How does a binder grip a helical surface where greasy side chains sit among acidic ones? Nonpolar groups favor burial, while carboxylates need water or a polar partner, and one set of loops must accommodate both. The target is a DUF1700 domain-containing protein from Streptococcus equi, and the binder is a nanobody, numbered sequentially along its chain. Nothing here is measured: all structures and binding effects are a model's predictions.

Target sequence: MTKQDFLDKLKQQINHLPQKDYQEIIDHFTEYFDEAGPDHEQAILKELGNPEDIAKELLKALDLPEKNRRR

Starting nanobody: QVQLVESGGGLVQAGGSLRLSCAASGISLMLATLAWYRQDPGKQRALVARINMLSRTNYDDSVKGRFTISRDNAKNTVHLQMNSLKPEDTAVYYCNAESVFTGQEYWGQGTQVTVSS

Backbone model:
Amino acid sequence: MTKQDFLDKLKQQINHLPQKDYQEIIDHFTEYFDEAGPDHEQAILKELGNPEDIAKELLKALDLPEKNRRR
Amino acid sequence: QVQLVESGGGLVQAGGSLRLSCAASGISLMLATLAWYRQDPGKQRALVARINMLSRTNYDDSVKGRFTISRDNAKNTVHLQMNSLKPEDTAVYYCNAESVFTGQEYWGQGTQVTVSS
């Protein structure tokens, strides 16, 4: 999985959020990858794991609505 | 291998200010939720201030407007600016970090804050 594949999948999991929250999350991960540099990209992708699972944990930690269907 | 080290505590008169600092090693704070807790003798630690990965903050009502939590991801530090201190703010203050990925919590050893009348 590439950095762009990870970011694209993450975007799909958070595209229900208000634009401000959406953009802040994407910018944060972009900065995290950019500060580490291309040589560490694959190690970071392994550490982050599945973007769908990360999105769920991130939304909980940020007190943001999950992409859950209504009952 | 993960270590959080608090500093900046001490004795101060009521109405004064202190700035607490917490330096992390062995963990990047960029992907963590950070907090300051206080502990009174015989009680459980209580949340004072929290700052999430996107720098959004929450405060206990007793400190709103007087305390400010901030993070410096480049220096791997978190701070608590404590203004308008009251004797009731006397406690041991602990730095806390929780990894977004693992949910693992890390704690410092605490720093004493004493506010005299």

At the outset, the binder's CDR1 loop lays M30 against the target's H28, E31 and Y32, with L31 also on Y32. In CDR2, N52, M53 and L54 cover the target's E24, H28, L58 and L62, while R56 forms salt bridges with D21 and E24. In CDR3, V100 meets the target's L58 and A61, and F101 meets L48 and I54. This design is the first running best, and every change is to the binder.

## Candidate 1

Does L54->Q + F101->M reduce predicted binding? Yes, it does. L54 rests on the target's E24, H28 and L62, and F101 on L48 and I54, but the candidate has no reliable pose. Making one polar and the other more flexible may loosen that packing, though their effects cannot be separated.

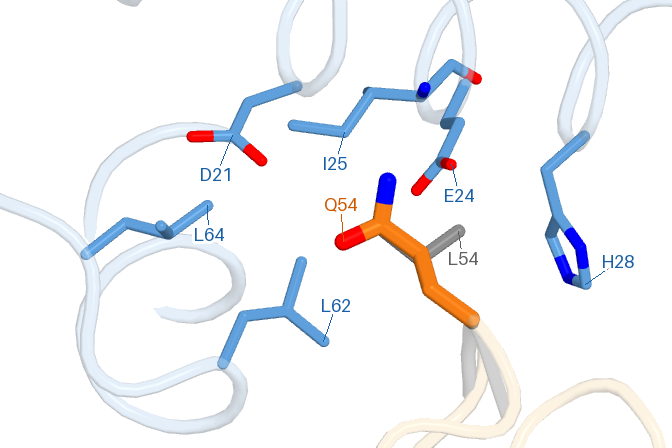
L54->Q laid onto the earlier pose near target E24, H28 and L62, with the old side chain gray, the new one orange and target residues blue. Throughout, dashed lines are the polar contacts of just the one model drawn; a bond that most other predictions lack is treated as absent in the text.

## Candidate 2

Is modelled binding worse or better with L31->G + T33->S + N52->Y? Worse, with no dependable placement. Glycine removes the side chain touching the target's Y32, and tyrosine adds bulk beside L62. Either could matter, as could the change at T33, although it has no lasting target contact.

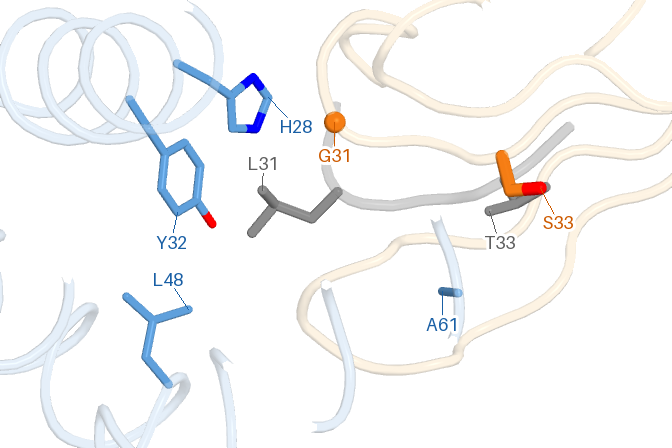
L31->G + T33->S, with target H28, Y32, L48 and A61.

## Candidate 3

How does N52->L fare in the prediction: better, worse or tied? Worse. N52 touches the target's L62, so leucine seems a natural partner, yet the complex becomes uncertain. Perhaps asparagine's polar amide helps shape the loop.

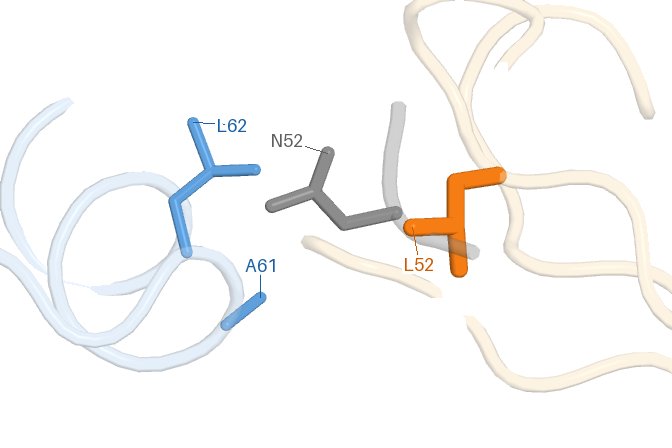
N52->L, with target A61 and L62.

## Candidate 4

True or false: L31->I + R56->K + F101->L costs the binder some predicted binding. False; it is about the same, and the running best stays. I31 still meets the target's Y32, and L101 keeps L48 and I54 while adding E47. K56 loses arginine's salt bridges to D21 and E24, so these seem dispensable here, unless the other changes compensate.

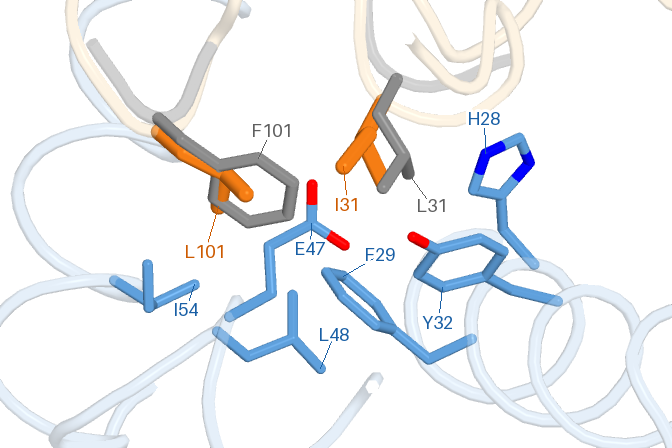
L31->I + F101->L, with target Y32, E47, L48 and I54.

## Candidate 5

Is the target expected to be bound less tightly after M30->R + T33->D + S99->G? Yes, less tightly, and no clear pose emerges. M30 packs against the target's H28, E31 and Y32, while T33 and S99 have no persistent contact. Aspartate could be unwelcome near an acidic surface, but no single change can be blamed.

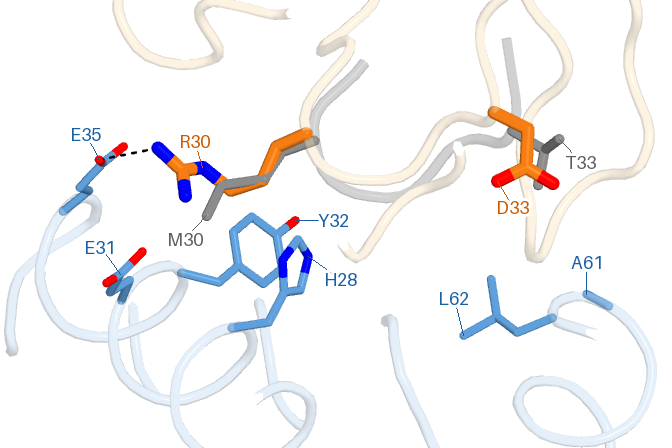
M30->R + T33->D, with target H28, E31, Y32 and E35.

## Candidate 6

Does S28->N + L31->I + L54->F weaken computed binding? Yes, and the model cannot place the binder with confidence. S28 only grazes the target's Y32, and I31 is tolerated in candidate 4. Suspicion therefore leans toward the ring at 54, which may fit poorly among the target's E24, H28 and L62.

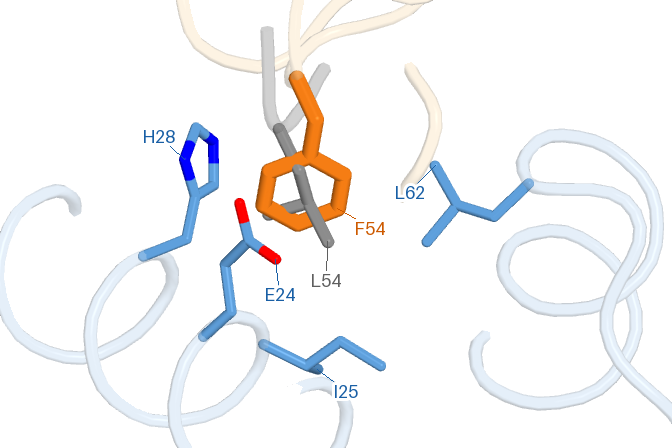
L54->F, with target E24, I25, H28 and L62.

## Candidate 7

Is predicted binding worse or better with L54->R? Worse, without a trustworthy pose. The target's E24 might seem to invite a positive charge, but leucine also lies against H28 and L62. This lone change suggests that compact nonpolar packing matters more here than a possible ion pair.

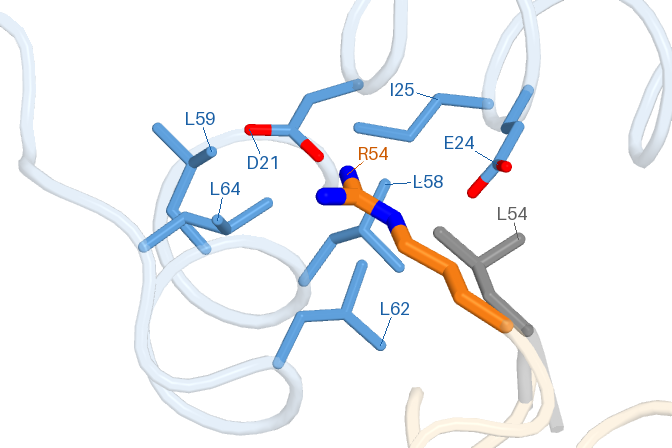
L54->R laid onto the earlier pose, with target D21, E24, I25 and L62.

## Candidate 8

Where does the model put L54->F + F101->Y: ahead, behind or level? Behind, with the pose unresolved. A ring again replaces the leucine beside the target's L62, and tyrosine adds a hydroxyl to the side chain facing nonpolar L48 and I54. Either could spoil the fit.

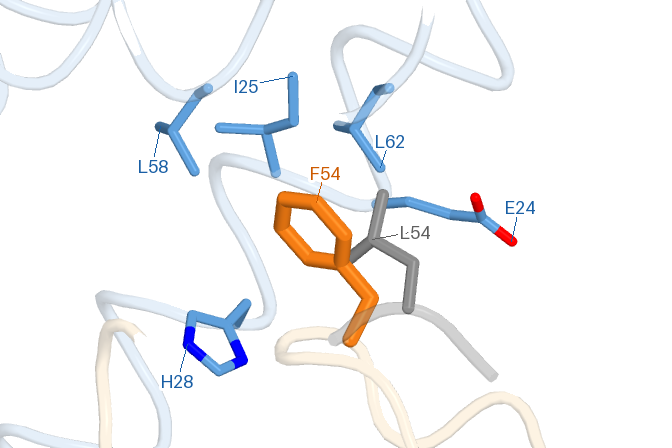
L54->F, with target E24, I25, H28, L58 and L62.

## Candidate 9

True or false: N52->G sacrifices some modelled binding. True, and no convincing pose remains. Glycine removes the side chain touching the target's L62 and loosens the backbone. Since leucine also fares worse, asparagine's particular shape and polarity appear to matter.

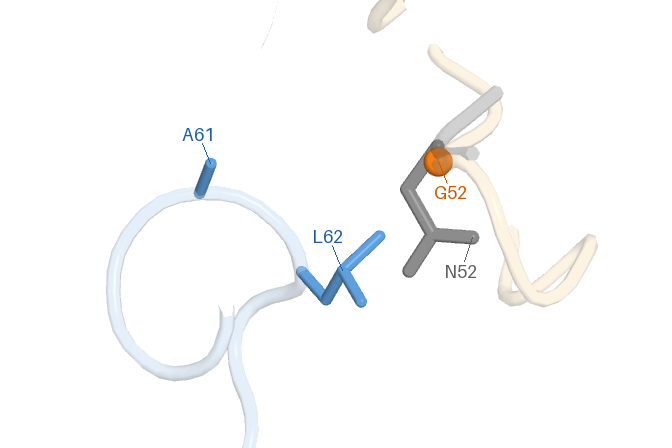
N52->G, with target A61 and L62.

## Candidate 10

Will the target be bound less tightly, by prediction, after M30->R + V100->L + F101->T? No, far more tightly, and this becomes the running best. R30 keeps methionine's packing and its backbone hydrogen bond to the target's H28, while adding salt bridges to E31 and E35. Arginine plausibly suits this spot because its long stem packs and its tip pairs with acids.

L100 trades the target's A61 for I54 and E57 while keeping L58. T101 keeps L48, releases I54 and gains E47, and the binder's L31 now reaches E47 and L48 too. The credit belongs to the combination, especially as R30 also appears in the weaker candidate 5.

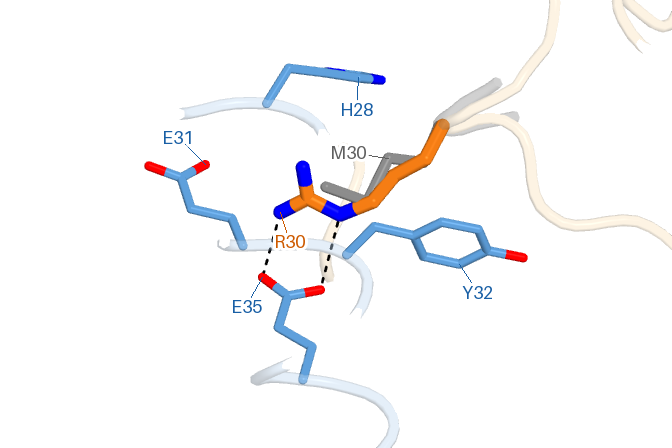
M30->R, with target H28, E31, Y32 and E35.

## Candidate 11

Does R56->K + T101->M reduce expected binding? Yes, greatly. K56 loses the salt bridges to the target's D21 and E24, and M101 keeps only L48. The binder's L31 leaves E47 and L48, and L100 leaves I54, although M53 gains L62. Since K56 is tolerated in candidate 4, methionine may be unsettling its neighbors, but neither change is isolated.

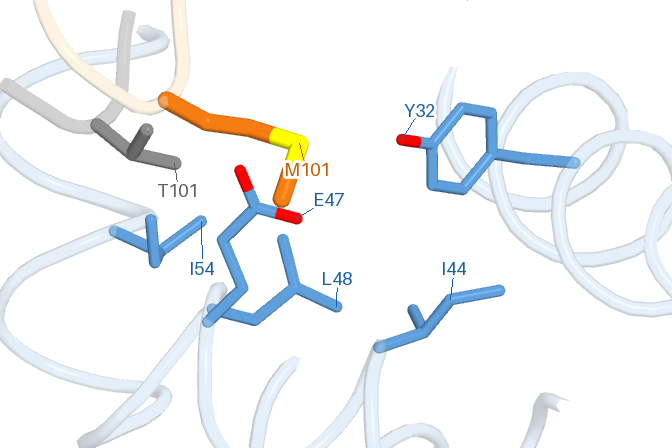
T101->M, with target Y32, E47, L48 and I54.

## Candidate 12

Is computed binding worse or better with R30->L + T101->R? Far worse, with no secure placement. Leucine cannot form R30's salt bridges to the target's E31 and E35, while arginine puts a long, charged chain where threonine meets E47 and L48. Lost pairing, crowding or both may be responsible.

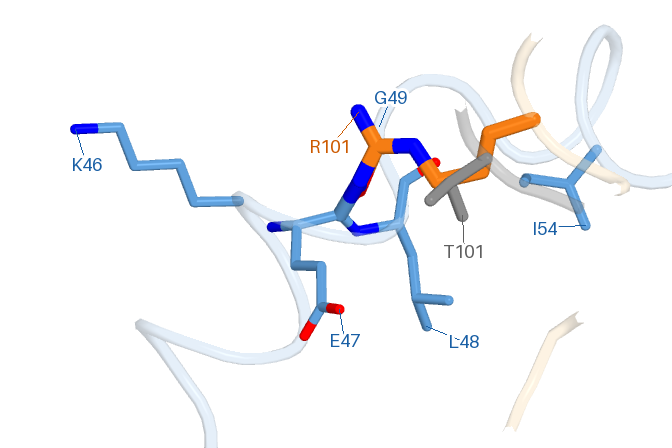
T101->R, with target K46, E47, L48 and I54.

## Candidate 13

Is M53->A + L100->V a predicted gain, loss or tie? A large loss, leaving the pose in doubt. Both changes shorten nonpolar side chains: M53 lies on the target's H28, and L100 on I54, E57 and L58. Valine serves in the starting design, but with alanine it may leave too little to fill the interface.

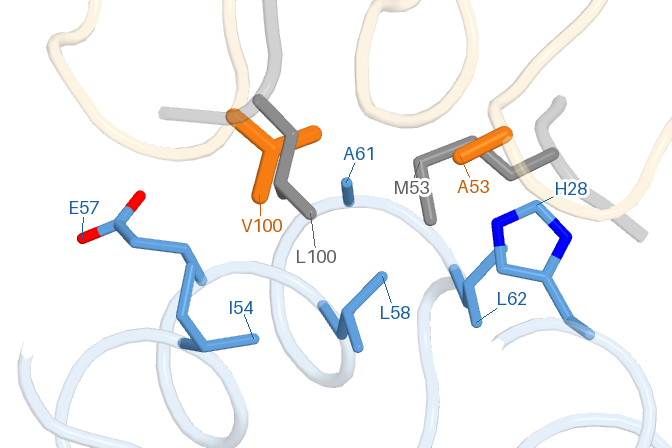
M53->A + L100->V, with target H28, I54, E57 and L58.

## Candidate 14

True or false: S28->L gives up some predicted binding. False; binding holds about level, and the change is not kept. Serine and leucine both touch the target's Y32, so the extra nonpolar bulk apparently finds little more to grip.

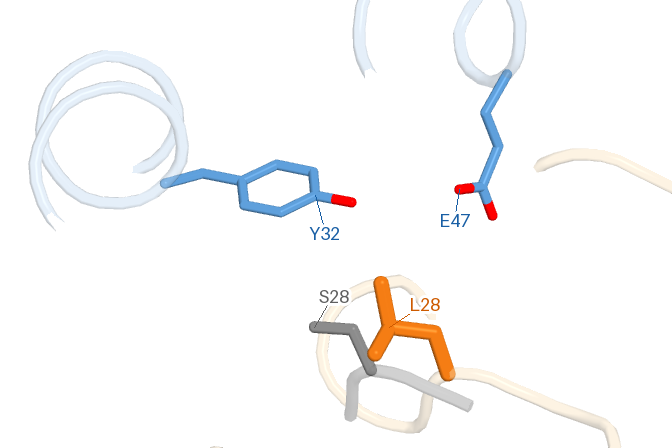
S28->L, with target Y32 and E47.

## Candidate 15

Does the model expect a looser hold after N58->K? No, a tighter one, making this the running best. Neither asparagine nor lysine touches the target consistently, so contacts do not explain the gain. Longer-range attraction to the acidic surface is one possibility.

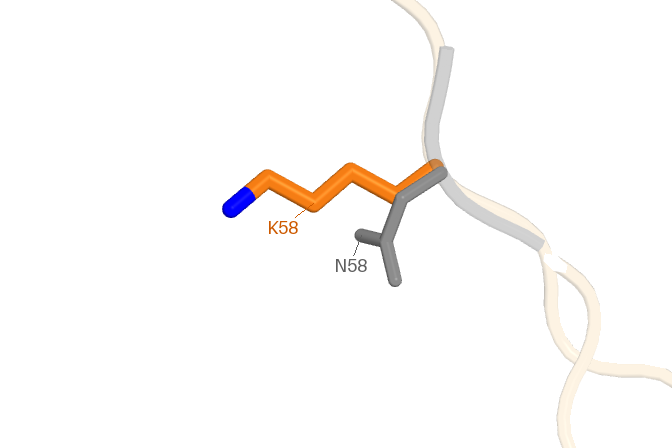
N58->K, with no target residue close enough to be drawn.

## Candidate 16

Does S99->G + G103->D reduce modelled binding? No, it increases it greatly, and both changes are carried forward. Neither position has a stable target contact before or after. Elsewhere, the binder's R50 gains a salt bridge to the target's D63, M53 reaches I25, and L31 gains H28 while leaving E47 and L48. R30 loses its backbone hydrogen bond to H28. Moving a flexible glycine within CDR3 may reshape the loop and reseat the binder, though the two changes are not tested apart.

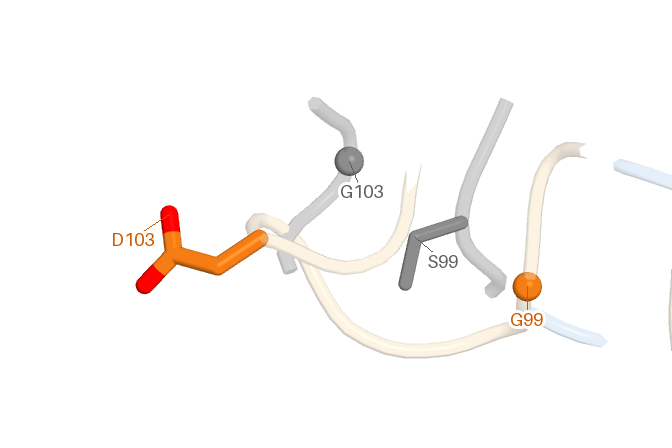
S99->G + G103->D, with no target residue close enough to be drawn.

## Candidate 17

Is predicted binding worse or better with L31->F + L54->R? Far worse, with no credible pose. L31 now nestles against the target's H28, F29 and Y32, where a ring may be too large. L54 meets D21, E24 and L62, and arginine there is already unfavorable alone in candidate 7.

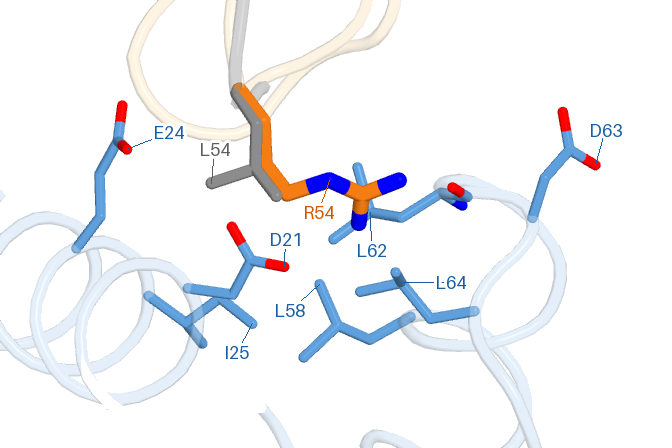
L54->R laid onto the earlier pose, with target D21, E24, L62 and D63.

## What this target wants

The overall best is candidate 16, carrying M30->R + N58->K + S99->G + V100->L + F101->T + G103->D. It is predicted to bind far better than the start, with a confidently modelled interface.

Final nanobody: QVQLVESGGGLVQAGGSLRLSCAASGISLRLATLAWYRQDPGKQRALVARINMLSRTKYDDSVKGRFTISRDNAKNTVHLQMNSLKPEDTAVYYCNAEGLTTDQEYWGQGTQVTVSS

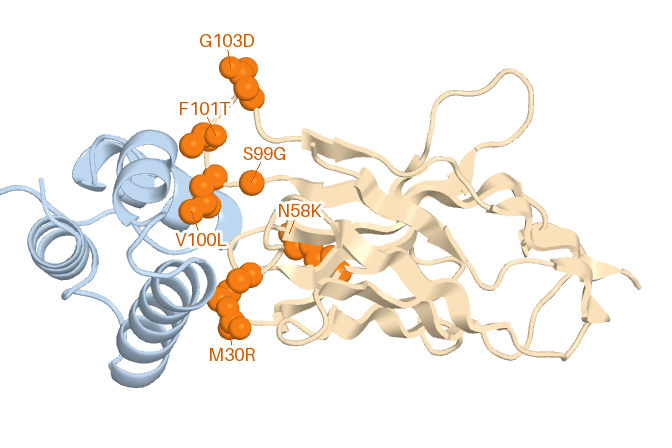
The whole final complex, with the target pale blue, the binder pale orange and side chains that differ from the start as orange spheres.

The predictions favor a nonpolar center built from medium-sized side chains. The binder's L31 covers the target's H28, F29 and Y32; M53 covers I25, H28, L58 and L62; L54 lies on D21, E24 and L62; and L100 meets F29, I54 and L58. Position 52, beside the target's L62, prefers asparagine.

Around that center, they favor positive and polar partners for the target's acids. In the final model, the binder's R30 pairs with E35, R56 with D21, and both R50 and K58 with D63, while Q104 hydrogen-bonds to E47. In CDR3, G99, T101 and D103 belong to favored combinations without steady contacts of their own in that model, so their role may be loop shape.

The clearest things to avoid are leucine or glycine at 52 and arginine at 54. With less certainty, because they come only in combinations, the predictions also disfavor glutamine or a ring at 54, glycine or a ring at 31, alanine at 53, and methionine, tyrosine or arginine at 101.